The target is a DUF2203 domain-containing protein from Pyrobaculum.

Target sequence: MRLFTLKEANEIIKELRPLLLPVVQTARRWDSLTPQEMEEMERQAEWLLKAAAEMGFIIRDFVNGIVDFPAVTKNGEFVYLCWKVDEPEVMFYHGPEGFRGRRRINPELFQ

Starting nanobody, numbered sequentially along the chain: QVQLVESGGGLVRPGGSLRLSCAASGSISRINNAGWYRQAPGKQRELVARILSIGMKLYADSVKGRFTISRDNAKNAVYLQMNSLKPEDTAVYYCNASFPDNPSVEYWGQGTQVTVSS

Modelled complex:
Amino acid sequence: MRLFTLKEANEIIKELRPLLLPVVQTARRWDSLTPQEMEEMERQAEWLLKAAAEMGFIIRDFVNGIVDFPAVTKNGEFVYLCWKVDEPEVMFYHGPEGFRGRRRINPELFQ
Amino acid sequence: QVQLVESGGGLVRPGGSLRLSCAASGSISRINNAGWYRQAPGKQRELVARILSIGMKLYADSVKGRFTISRDNAKNAVYLQMNSLKPEDTAVYYCNASFPDNPSVEYWGQGTQVTVSS
């Protein structure tokens, strides 16, 4: 499993946001999509899932645009750097408690 | 406490069909994303099918056209219809799901054995 630094995660989201945000916006109106719109959104989402798998990060939820990057703290604790697509940068992380329990990044824990 | 319980596995001849079921209990919310994974002896666990909260369905290339994933929101359950079964489909099948309020937390079922043999 690839581990990401905070710098790497923030570099990736610069490229990821313009690709992910349109999918999230479309997904939020899922019930009103034409068949053609649905097919295009599914194609974009599939491409993003494949790209994420190849790069080693995880798109958790297309409706809310939640993305997790495997990481390790300076203390050796395995965590996820966590980004929601409407956030300007990667500002949070969580452990097994997940997105609901995510905490603000502490500079002392990450490079 | 959320628990996922699989059922519907068994022994079937090549070309036969099985329907796997996965029911979620202990949660007040409906399943967000869900999927089926399988693990054959000596192999890594692999994705078979997923159904996303947006309704999008994804399949491994090896099962496309033969397997269909679906959900029943009223029963909070996910299904895998497996048709045209082959000996290489023999594996333990695991249900996996997440829930909307905490989508980074994934739950796993105990697994159900599927054996395809003459």

All structures and effects on binding described here are computed from a model's assessment of the interface, not measured.

## Mutant 1

According to the prediction, the Ile54Val/Asp101Ala mutant binds worse than its parent, the starting nanobody. In the parent, Ile54 of CDR2 rests against target Ala27, and Asp101 of CDR3 forms a salt bridge with target Arg100. The mutant cannot be placed reliably, but either trimming the nonpolar contact or removing the charge could be responsible.

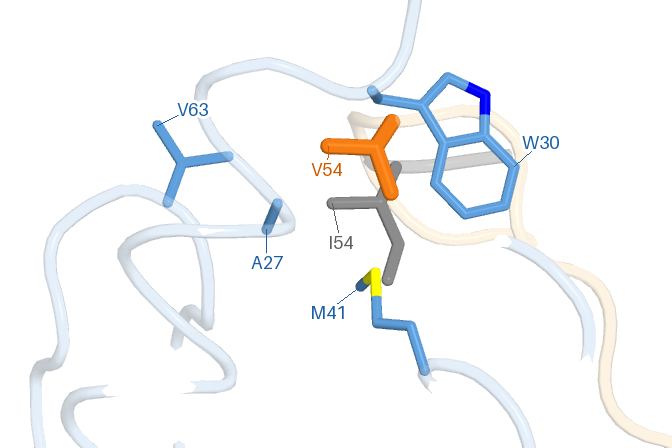
Ile54Val, with the old side chain in gray, the new in orange, and target Ala27, Trp30, Met41 and Val63 in blue. Dashes in these pictures mark polar contacts in a single prediction; the text follows the consensus of the predictions, so the two can differ.

## Mutant 2

The model suggests that Asn32Asp, Val105Ile and Glu106His leave affinity far lower than before. Binder Asn32 (CDR1) and Val105 (CDR3) only graze the target, whereas Glu106 pairs with target Arg60. No dependable structure emerges; histidine probably forfeits that salt bridge, and the new aspartate may repel target Asp61.

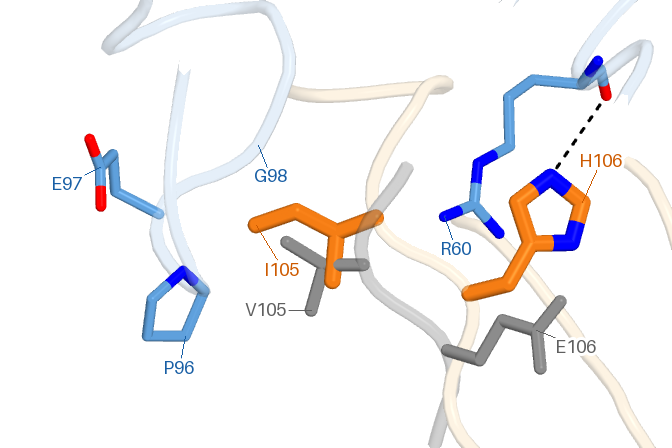
Val105Ile and Glu106His beside target Arg60, Pro96, Glu97 and Gly98.

## Mutant 3

Asn32Arg with Glu106Arg is predicted to reduce affinity sharply relative to the parent. The mutant's binding geometry is uncertain, but reversing the charge at binder position 106 would plausibly turn attraction to target Arg60 into repulsion.

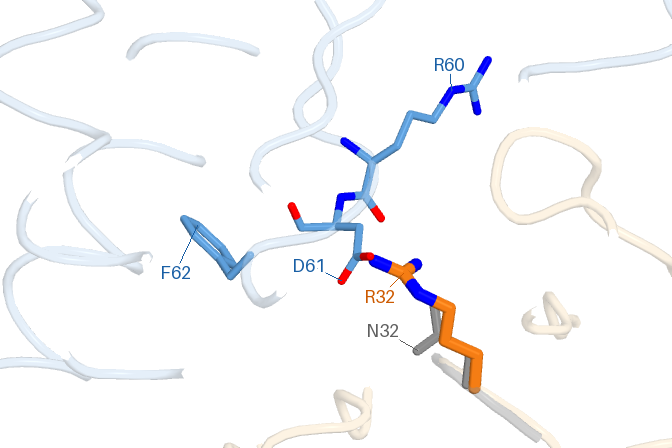
Asn32Arg, overlaid on the parent's pose, near target Arg60, Asp61 and Phe62.

## Mutant 4

According to the prediction, the Leu52Thr/Asn102Asp/Pro103Val mutant binds better, and it becomes the parent. In CDR3, Asp102 retains hydrogen bonds to the backbone of target loop residues Phe99 and Arg100, though not Glu97. A carboxylate is a good acceptor for backbone amides and may suit this loop. Val103 packs against target Asp61 and Ile66 as proline does, exchanging Phe99 for Arg60.

In CDR2, Thr52 gives up leucine's contact with target Phe62, while binder Arg50 gains a hydrogen bond to the backbone of target Ile59 and binder Leu58 meets target Lys50. No single substitution can take the credit.

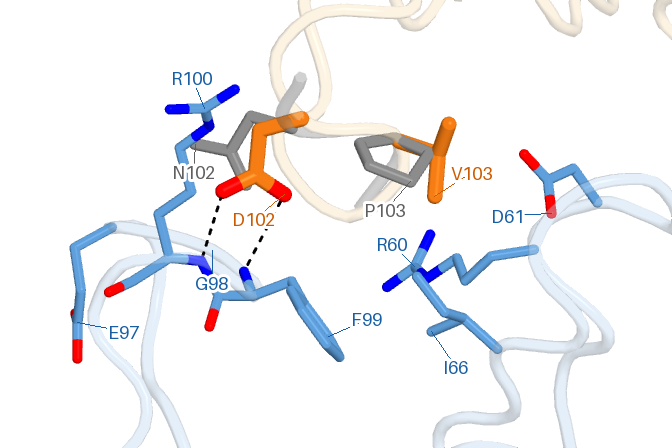
Asn102Asp and Pro103Val among target Arg60, Asp61, Ile66, Phe99 and Arg100.

## Mutant 5

The model suggests that Met56Leu, Asp102Trp and Ser104Leu lower affinity greatly. In the parent, Met56 of CDR2 lies on target helix residues Glu42 and Ala45, Asp102 bonds to the target loop, and Ser104 hydrogen-bonds to target Asp68. The new contacts are unresolved, but both CDR3 replacements put hydrophobic bulk where small polar groups appear to fit.

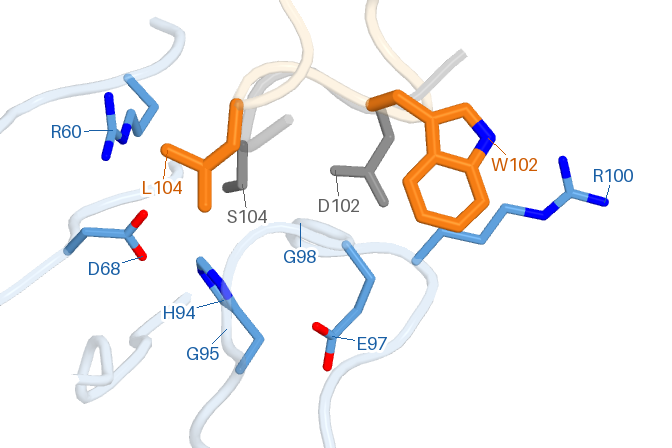
Ser104Leu and Asp102Trp with target Arg60, Asp68, His94 and Arg100.

## Mutant 6

Compared with the parent, Asn32Arg/Asp101Tyr/Val105Tyr is predicted to weaken binding severely. Tyrosine cannot reproduce the salt bridge from binder Asp101 to target Arg100, and the other substitutions enlarge side chains at the interface rim. Without a reliable complex, lost charge pairing and crowding both remain conjectures.

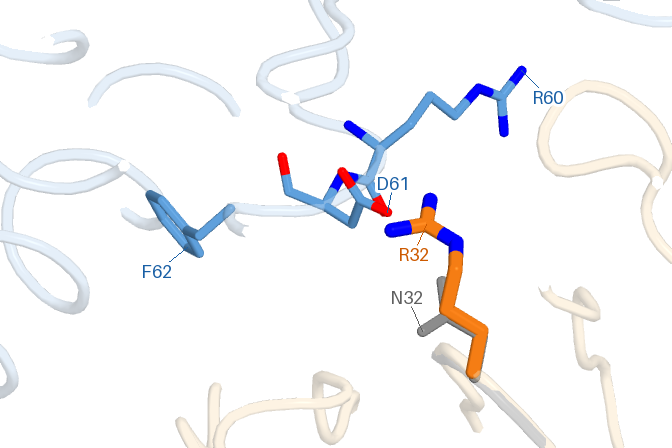
Asn32Arg, superimposed on the parent's pose, with target Arg60, Asp61 and Phe62.

## Mutant 7

According to the prediction, the Thr52Val/Glu106Asp mutant binds better than the parent, and both substitutions are kept. Binder Thr52 only brushes target Leu49, whereas valine packs against Leu49 and Phe62. Exchanging a hydroxyl for a methyl plausibly suits this nonpolar patch. The shorter Asp106 preserves the salt bridge to target Arg60 and may also contribute. Elsewhere, target Lys50 pairs with the binder's Asp61 and is no longer close to binder Lys64.

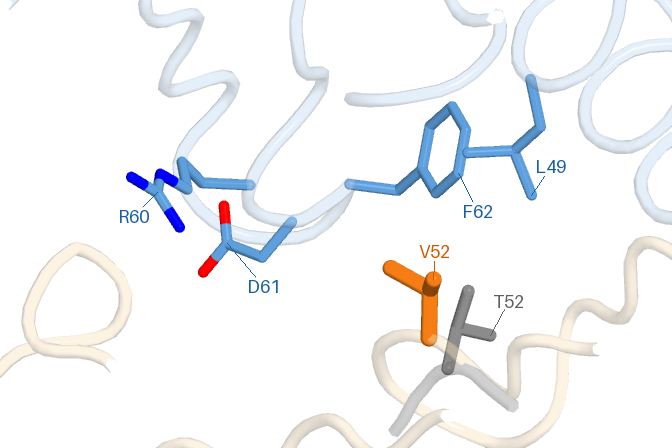
Thr52Val beside target Leu49, Arg60, Asp61 and Phe62.

## Mutant 8

The model suggests that Asp102Asn and Val103Pro, which restore the starting residues, leave affinity much lower. The parent's pair grips the target's loop backbone and its Arg60, Asp61 and Ile66; the mutant finds no convincing placement. This supports the value of the aspartate and valine together without separating their contributions.

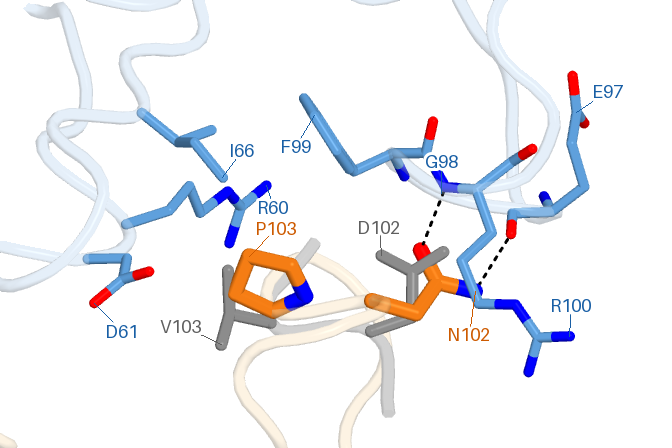
Asp102Asn and Val103Pro with target Arg60, Asp61, Ile66, Phe99 and Arg100.

## Mutant 9

Ser53Asn with Ser104Arg is predicted to reduce affinity far below the parent's. Ser53 of CDR2 hydrogen-bonds to the backbone of target Phe62, while binder Ser104 reaches target Asp68 from among Arg60, Gly98 and Phe99. Arginine might in principle pair with Asp68, but is probably too long for the space, although no trustworthy structure shows this.

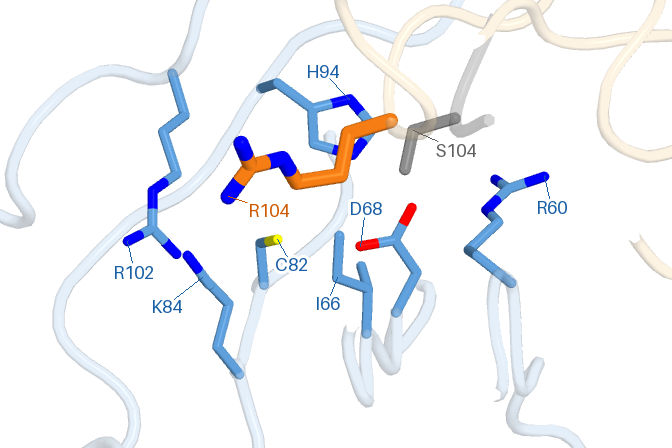
Ser104Arg amid target Arg60, Ile66, Asp68, Cys82 and His94.

## Mutant 10

According to the prediction, the Ile54Met/Ser104Ile mutant binds far worse than the parent. Methionine replaces a residue resting on target Trp30, and isoleucine removes the hydroxyl that bonds to target Asp68. The resulting geometry is unclear. Leucine, arginine and isoleucine at binder position 104 all accompany large losses, suggesting a small polar site, though none is tested alone.

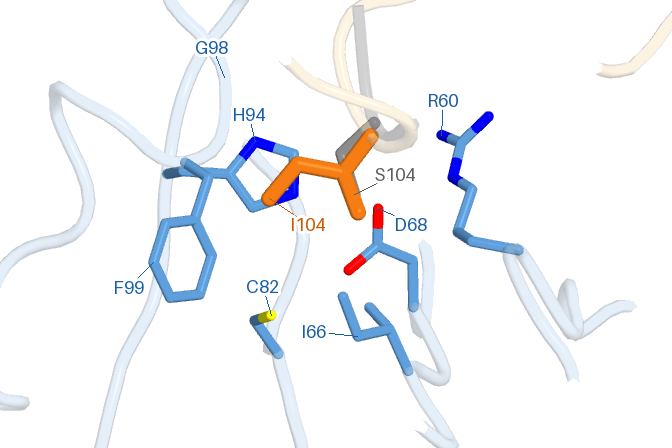
Ser104Ile with target Arg60, Asp68, His94, Gly98 and Phe99.

## Mutant 11

The model suggests that Val52Ala and Ser53Thr leave affinity far lower than before. Neither new residue keeps a stable contact, so CDR2 loses its packing on target Leu49 and Phe62 and its bond to the Phe62 backbone. Binder Ile54 also leaves target Trp30. Alanine is probably too short, and threonine's branch may disturb the hydrogen bond.

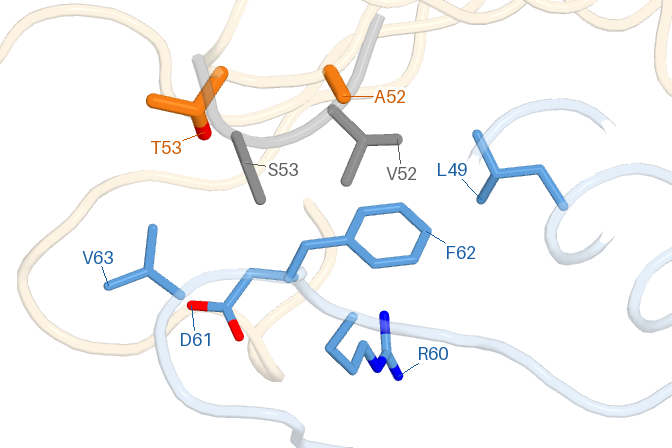
Val52Ala and Ser53Thr near target Leu49, Asp61, Phe62 and Val63.

## Mutant 12

Compared with the parent, Asn33Ser with Ile54Glu is predicted to enhance affinity greatly, and both are carried forward. In CDR1, Ser33 surrenders asparagine's hydrogen bond to the backbone of target Arg60, and neighboring Asn32 takes up that role. Glu54 lies against target Trp30, as isoleucine does. These modest changes do not explain so large a gain.

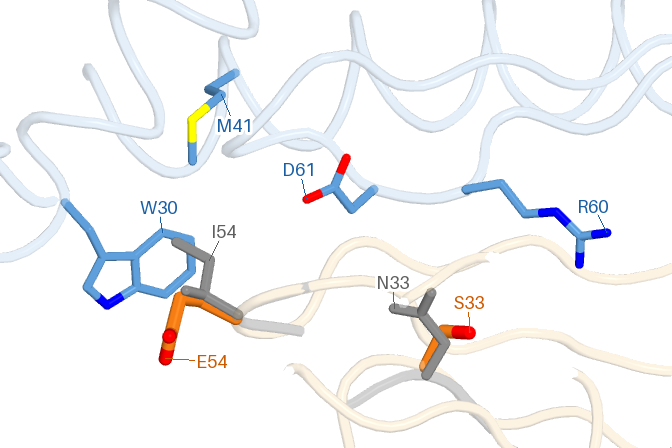
Ile54Glu and Asn33Ser with target Trp30, Met41, Arg60 and Asp61.

## Mutant 13

According to the prediction, the Asp102Asn/Val105Pro mutant binds much worse than the parent. Asparagine neutralizes the side chain at the backbone of target Phe99 and Arg100, while proline may distort CDR3 at a position that otherwise makes little contact. No firm complex is obtained, but the result again fits a preference for aspartate.

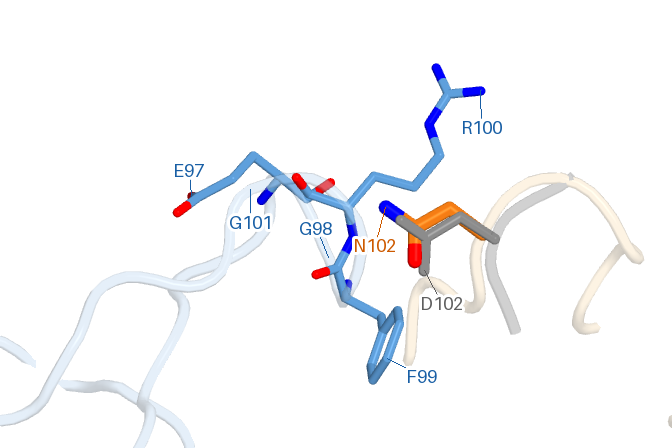
Asp102Asn, laid onto the parent's pose, beside target Glu97 through Gly101.

## Mutant 14

The model suggests that Asn32Thr and Val103Met lower affinity. Binder Thr32 touches target Asp61 instead of bonding to the Arg60 backbone, and Met103 keeps target Asp61 and Ile66 but loses Arg60. Binder Asp102 also lets go of target Gly98 and Phe99, so the longer methionine may displace its neighbor.

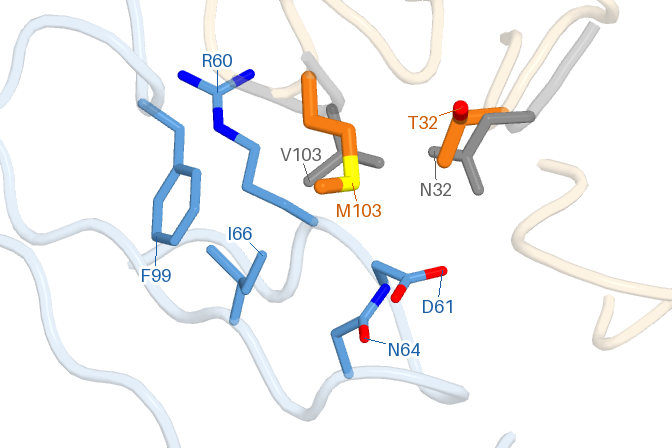
Val103Met and Asn32Thr among target Arg60, Asp61, Asn64, Ile66 and Phe99.

## Mutant 15

Asn32Ser with Arg50Gly is predicted to reduce affinity relative to the parent. The original residues hydrogen-bond to the target's strand backbone at Arg60 and Ile59, respectively. Their replacements make no lasting contact, presumably for lack of reach. Binder Ser53 also loses its bond to target Phe62, and Val103 its packing on target Asp61 and Ile66.

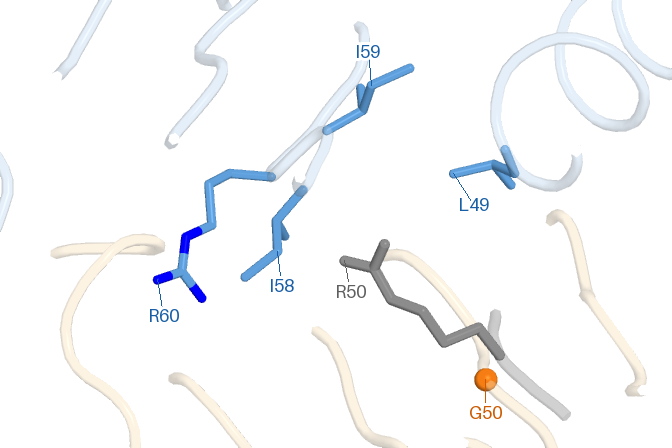
Arg50Gly beside target Leu49, Ile58, Ile59 and Arg60.

## Mutant 16

According to the prediction, the Ser53Glu/Glu54Ile mutant binds better, and it replaces the parent. Where serine bonds only to the backbone of target Phe62, Glu53 engages that of Val63 too and packs against Asp61 and Val63. These contacts may outweigh the nearby like charge of target Asp61.

The restored Ile54 touches target Trp30 and Phe62, and binder Arg50 takes over from Asn32 at the backbone of target Arg60. Glutamate at position 54 thus appears dispensable, at least with Glu53 present.

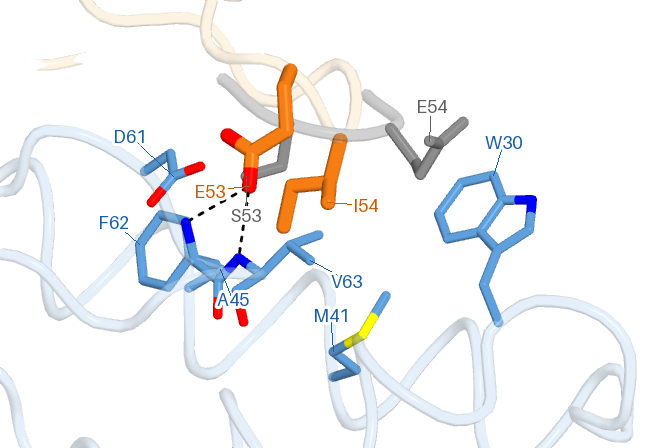
Ser53Glu and Glu54Ile with target Trp30, Asp61, Phe62 and Val63.

## Mutant 17

The model suggests that Ile54Arg and Asp102Glu leave affinity far lower. Arg54 stays on target Trp30 but trades Phe62 for Val63, and adjacent Glu53 loses its bonds to the target backbone. Glu102 has no steady hold on the target loop, suggesting that aspartate's length matters as well as its charge.

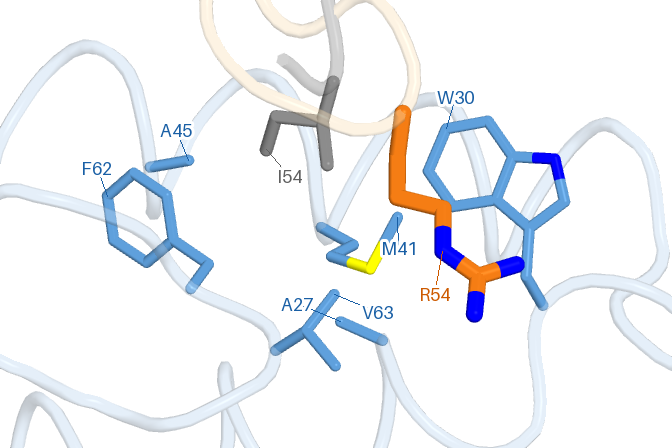
Ile54Arg among target Ala27, Trp30, Met41, Phe62 and Val63.

## Mutant 18

Compared with the parent, Glu53Ser with Val103Pro is predicted to reduce affinity steeply. Ser53 merely skims target Asp61 and Phe62, lacking glutamate's hydrogen bonds, and binder Arg50 releases the backbone of target Arg60. Pro103 touches the same residues as valine, so any cost of proline is not evident from its contacts.

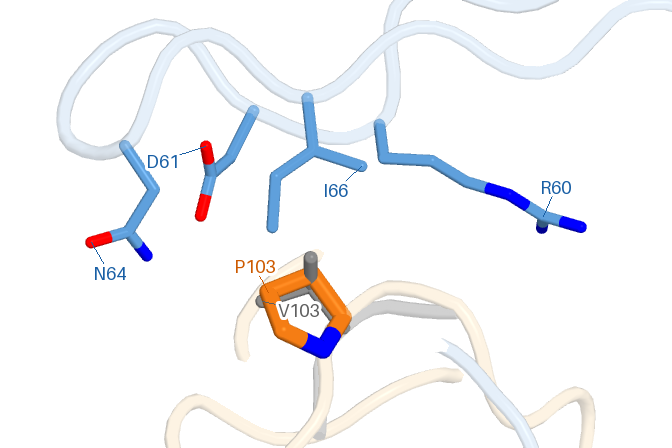
Val103Pro beside target Arg60, Asp61, Asn64 and Ile66.

## The resulting interface

The best design is mutant 16, predicted to bind far better than the starting nanobody through a confidently modelled interface. It carries Asn33Ser, Leu52Val, Ser53Glu, Asn102Asp, Pro103Val and Glu106Asp.

Final sequence: QVQLVESGGGLVRPGGSLRLSCAASGSISRINSAGWYRQAPGKQRELVARIVEIGMKLYADSVKGRFTISRDNAKNAVYLQMNSLKPEDTAVYYCNASFPDDVSVDYWGQGTQVTVSS

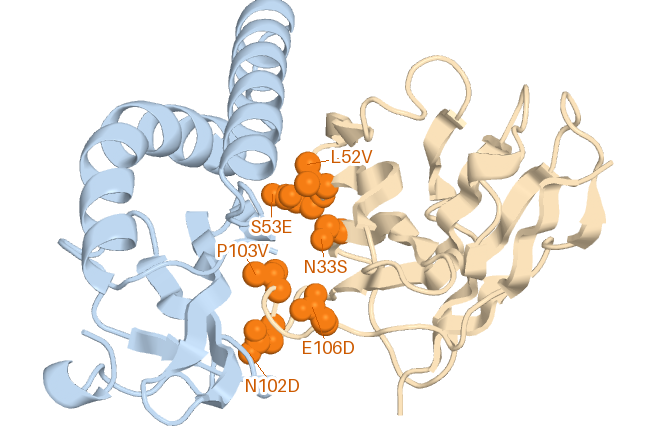
The final complex, with the target pale blue, the binder pale orange and side chains that differ from the start as orange spheres.

The predictions favor a binder that combines hydrogen bonds to exposed target backbone with compact nonpolar packing, although each preference is inferred from combined substitutions. In CDR2, this means long polar side chains: Arg50 reaches the backbone of target Ile59 and Arg60, and Glu53 that of Phe62 and Val63. Beside them, the aliphatic Val52 and Ile54 cover target Leu49, Phe62 and Trp30.

In CDR3, the predictions favor a short carboxylate at position 102 for the backbone of target Phe99 and Arg100, valine at 103 against target Ile66, a small hydroxyl at 104 for target Asp68, and an acid at 106 for target Arg60. They disfavor neutralizing or lengthening binder Asp102, placing proline or methionine at 103, enlarging Ser104, removing the negative charge at 106, and cutting Arg50 or Val52 down to side chains too short to reach the target.